# Shaping a minibinder against a turtle peptidoglycan-recognition protein

A phenylalanine on a loop of the target offers its aromatic ring to the strands of a 63-residue minibinder. The target is a peptidoglycan-recognition protein from Testudines, the turtles, and the sequence used may be a single domain of it. All structures and binding effects here come from computation, not measurement.

Target sequence: GQNRSLPLGRSLSALVLLQTPEPCCKSPAWSSATAALVKSPQSFLLPYVIIHHTAGNRCTSQASCSRQVRGIQNYHMDTQRWPDIGYNFLIGEDGRVYEGRGWSTVGAHAYNWSAKSLGFSFLGNFSSRAPNAAALNAAKSLIQCAVSKGFLRRSYTLTGHRNVFPTSCPGNALYRVISKWPRFKGKP

Starting binder: MEDLEIKLPIEELKPDEDLKFKQEVDGKEYTVYIFPDKEFDVYLVSVVAPDGKARRFTLPKKQ

That phenylalanine is target F44, and binder residues L44, R56 and T58 rest against it. The binder's fourth strand makes backbone hydrogen bonds with target S43, S104 and V106, its second strand covers target A115, and an acidic loop meets target R153. Below, target residues are always labelled as such, and all others belong to the binder. Each round alters the parent sequence, meaning the best design so far.

Round 1. K53Y+R56F changes the fourth strand, where K53 rests on target S104, and R56 lies against target F44 and L46 while pairing its backbone with target S43. If the binder takes on these replacements, its engagement with the target will likely be impaired. No reliable bound arrangement emerges, and the parent stays. Rigid rings may fit less well than long, flexible side chains, though either replacement could be responsible.

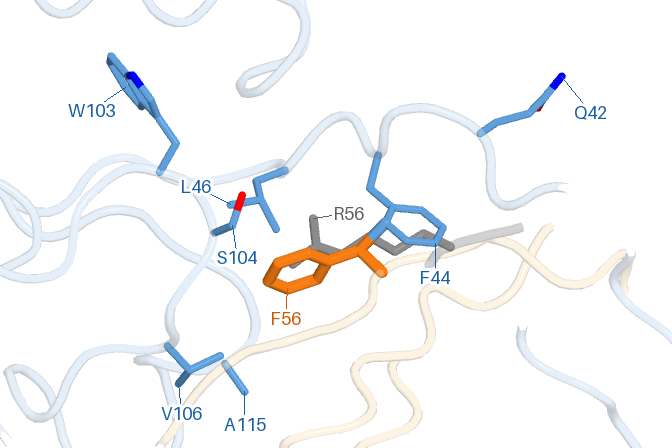
R56F near target F44, L46 and A115, with the old side chain gray, the new one orange and target residues blue. The close-ups each come from a single predicted structure, whose polar contacts are dashed; a bond that most other predictions lack is treated as absent in the text.

Round 2. E12K+S46A alters a loop glutamate that grazes target P28 and A29 and a third-strand serine that grazes target F44 and A115. With this pair, the binder is predicted to bind more avidly, and both replacements enter the parent sequence. The binder shifts position, K12 has no lasting contact, and A46 keeps the serine's faint ones. Alanine may suit these nonpolar neighbors better than a hydroxyl does, but the charge reversal could also contribute.

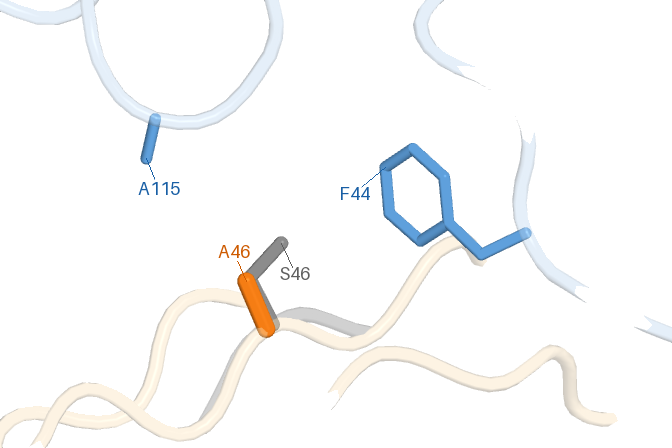
S46A beside target F44 and A115.

Round 3. L44R+A54Y replaces a third-strand leucine nestled against target F44 and P47 and a fourth-strand alanine that now only brushes target S104 and V106. Relative to the parent sequence, this variant is expected to bind far worse. It cannot be placed reliably and is dropped. Plausibly, arginine brings charge into a hydrophobic patch, or tyrosine crowds the target loop.

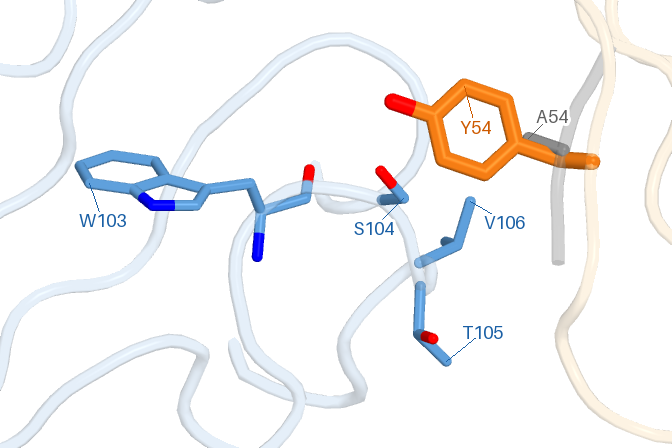
A54Y beside target S104, T105 and V106.

Round 4. Y33L+L44T changes the second-strand tyrosine lying on target A115 and the leucine on target F44 and P47. Under these replacements, predicted affinity goes down sharply, so the parent stands. No dependable complex is found. Both side chains shrink, which may leave nonpolar surface poorly covered.

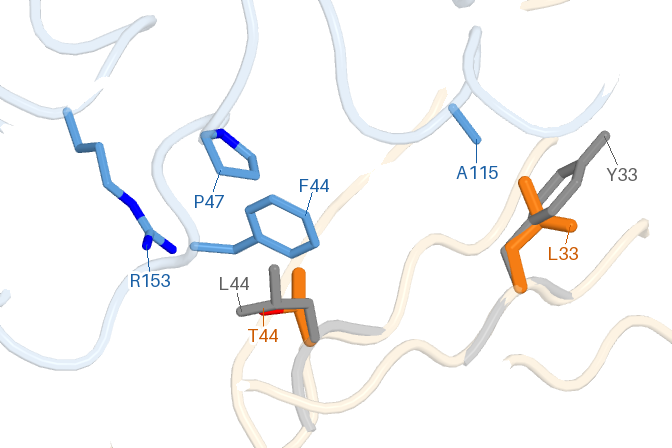
Y33L+L44T with target F44, P47 and A115.

Round 5. E39D+K53R preserves both charges. Loop residue E39 forms a salt bridge with target R153 and a hydrogen bond to target S155, while K53 skims target S104 and T105. In this variant, modelled recognition of the target is poorer than in the parent, which is retained. D39 keeps the salt bridge but loses the hydrogen bond, and R53 skims the same residues. The binder also shifts, and a salt bridge between D18 and target K116 disappears. Aspartate is one carbon shorter than glutamate, so reach may matter as well as charge.

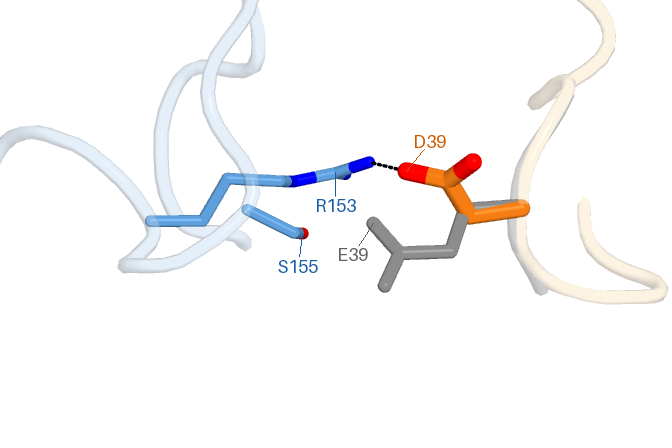
E39D with target R153 and S155.

Round 6. F35V+D37I replaces a second-strand ring pressed against target A115 and K116 and a loop aspartate paired with target R153. If the binder takes on both, its engagement is predicted to be severely impaired. The variant has no convincing placement and is set aside. Valine probably covers less than the ring did, and isoleucine cannot form a salt bridge.

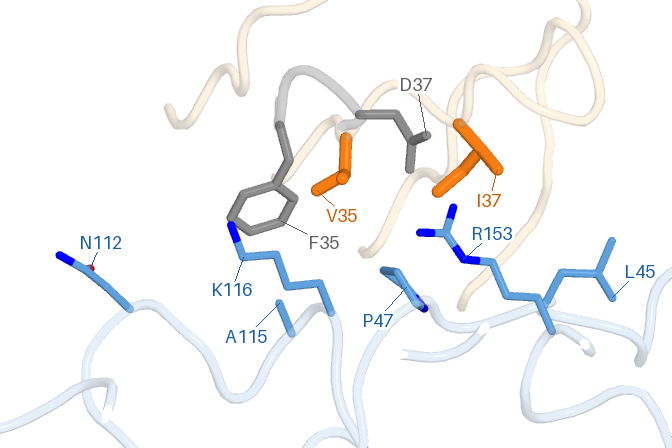
F35V+D37I with target A115, K116 and R153.

Round 7. F35I+L59I changes the same ring on target A115 and K116, plus a fourth-strand leucine with no regular target contact. With these replacements, the binder is expected to bind far less avidly, and neither is kept. Its position becomes uncertain. F35I is the likelier cause, since a branched side chain may not reproduce a flat ring's fit, but this round does not isolate it.

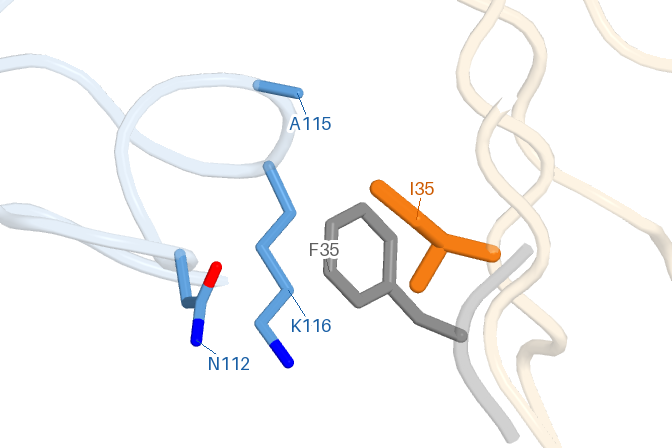
F35I with target N112, A115 and K116.

Round 8. Y33N+D37M alters the tyrosine on target A115 and the aspartate bridging to target R153. Relative to the parent sequence, the pair is computed to bind far worse and is discarded. No clear binding mode appears. Small, polar asparagine may be a poor substitute for the ring, and methionine offers arginine no opposite charge.

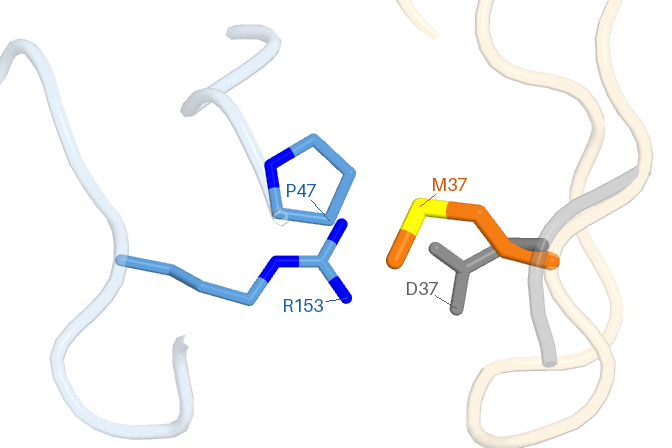
D37M with target P47 and R153.

Round 9. K38N+K53L+A54I changes a loop lysine hydrogen-bonded to the backbone of target P188, along with K53 and A54, which lightly touch the target's S104 to V106 stretch. Under these replacements, predicted affinity falls steeply, leaving the parent in place. Without a trustworthy complex the cause is open: asparagine may be too short for the hydrogen bond, or isoleucine too bulky for the alanine's space.

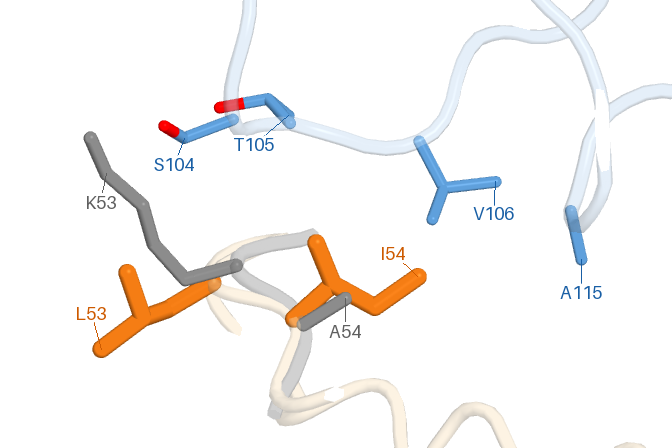
K53L+A54I with target S104, T105 and V106.

Round 10. F35D+E39N replaces the ring on target A115 and K116 and the glutamate that reaches target R153 and S155. In this variant, computed recognition is much poorer than in the parent, which again stays. The binder finds no well-defined position. An acid near target K116 might look attractive, but any attraction apparently fails to offset losing both the ring and the loop charge.

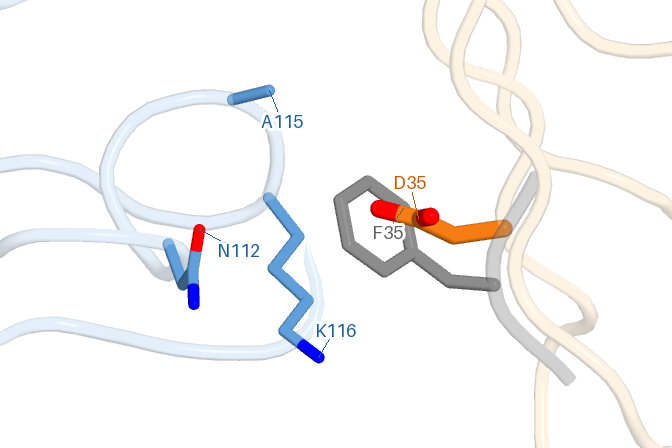
F35D with target N112, A115 and K116.

Round 11. E29L+Y43F+R55K alters the second, third and fourth strands at positions without persistent target contacts. If the binder takes on all three, its engagement is predicted to be enhanced, and they join the parent sequence. The new side chains also lack steady contacts, but K20 in the first strand gains a hydrogen bond to target N112. The effect may be indirect, and the contacts do not reveal which replacement produces it.

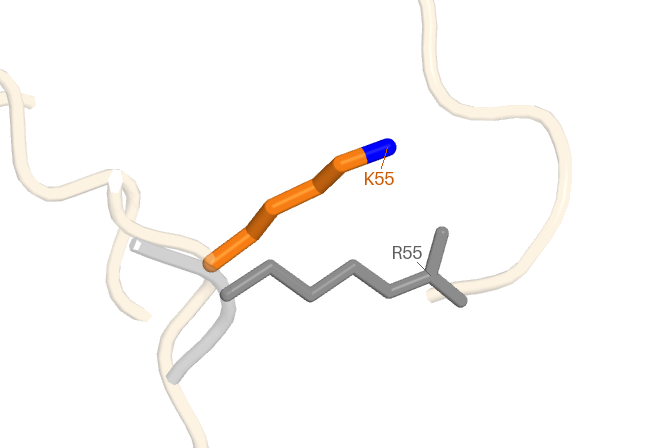
R55K, with no target residue near enough to be drawn.

Round 12. F35E+K53Y changes the ring on target A115 and K116 and a lysine that, in this parent, hydrogen-bonds to target T105. With this pair, the binder is expected to bind much less avidly, so it is not carried forward. No secure placement results. Glutamate, like aspartate, probably cannot supply the ring's nonpolar contact, though losing the lysine may add to the cost.

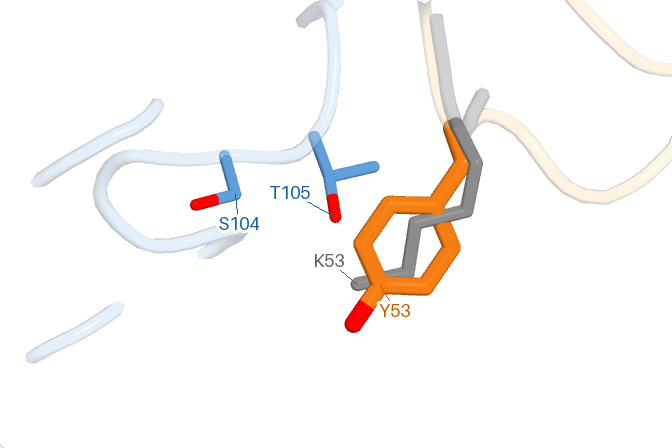
K53Y with target S104 and T105.

Round 13. Y33L+D37L+V48I changes the tyrosine on target A115, the aspartate paired with target R153, and a third-strand valine seated against target V106. Relative to the parent sequence, the variant is predicted to bind far worse and is dropped. Its bound structure is unresolved. Loss of the ring or the charge would agree with earlier rounds, and the effect of the larger isoleucine cannot be separated.

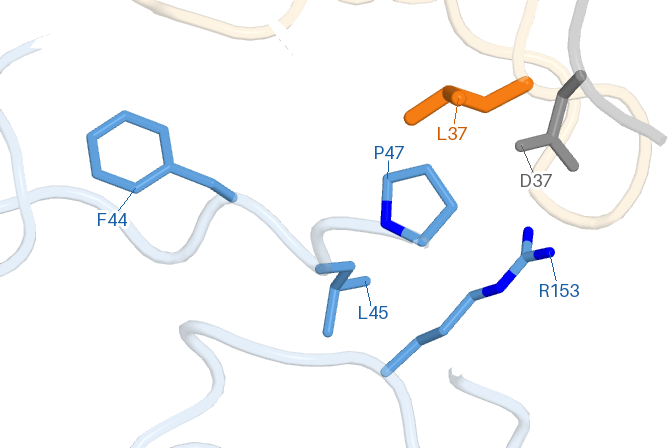
D37L with target F44, P47 and R153.

Round 14. F35W+A46L enlarges the ring on target A115 and K116 and the alanine just touching target A115. Under these replacements, modelled affinity drops greatly, and the parent is kept. No credible complex forms. Both positions face the same target residue, so overcrowding is a reasonable guess.

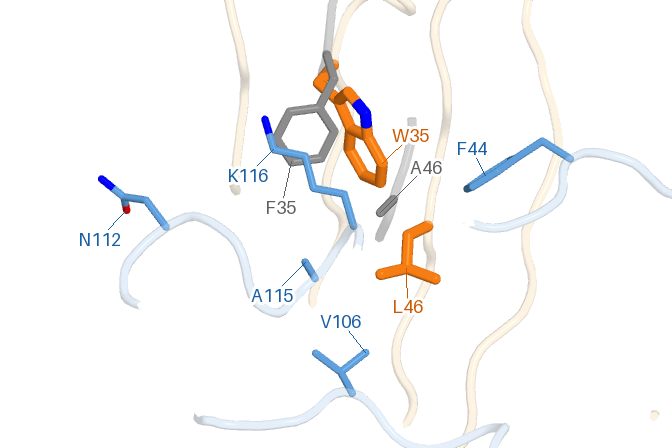
F35W+A46L with target F44, V106, A115 and K116.

Round 15. L19M+F40S changes a first-strand leucine with no consistent target contact and a loop phenylalanine leaning on target R153. In this variant, predicted recognition is improved over the parent sequence, and both replacements are adopted. Neither M19 nor S40 holds a target contact, so the contacts do not explain the gain. Perhaps a small polar residue lets the acidic loop settle better around target R153, although M19 could matter too.

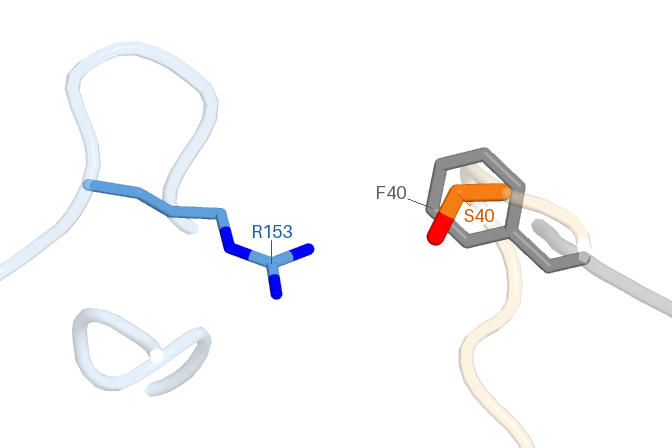
F40S with target R153.

Round 16. D37E+P50K+F57N changes the aspartate bridging to target R153, a loop proline grazing target P83, and a fourth-strand phenylalanine brushing target Q42, S43 and F44. If the binder takes these on, its engagement is expected to be greatly impaired, so the parent stands. E37 keeps the salt bridge, K50 still grazes target P83, and N57 settles against target Q42. However, the binder shifts: E39 loses its bonds to target R153 and S155, and L44 leaves target P47. The longer acid may displace its neighbor, or losing proline may reshape a turn.

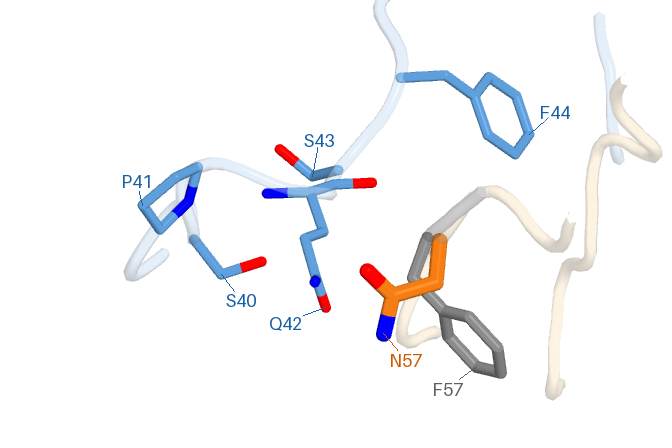
F57N with target Q42, S43 and F44.

The best design is the parent established in round 15, carrying E12K+L19M+E29L+F40S+Y43F+S46A+R55K. It is predicted to bind far better than the start, with a confidently modelled interface.

Final binder: MEDLEIKLPIEKLKPDEDMKFKQEVDGKLYTVYIFPDKESDVFLVAVVAPDGKAKRFTLPKKQ

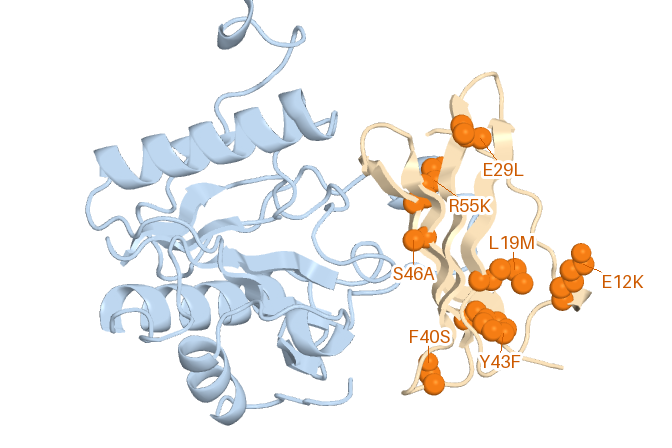
The whole final complex, with the target pale blue, the binder pale orange and side chains that differ from the start as orange spheres.

The predictions favor a closely fitted nonpolar face: Y33 and F35 over target A115, with F35 also meeting target K116, L44 against target F44 and P47, V48 against target V106, and a small residue at position 46. Along the fourth strand, R56 and T58 cover target F44, while G52 and T58 pair their backbones with target V106 and Q42, respectively. They also favor acids of suitable length, D37 and E39, facing target R153, with lysines K20 and K38 hydrogen-bonding to target N112 and P188.

The changes to avoid, by these predictions, are replacing the rings at 33 and 35, making position 44 polar, adding bulk at 46 or 54, and neutralizing or resizing the two acids. Each was tried alongside other replacements, so individual blame remains an inference. The predicted gains come from changes at peripheral or lightly touching positions that leave the central side chains intact.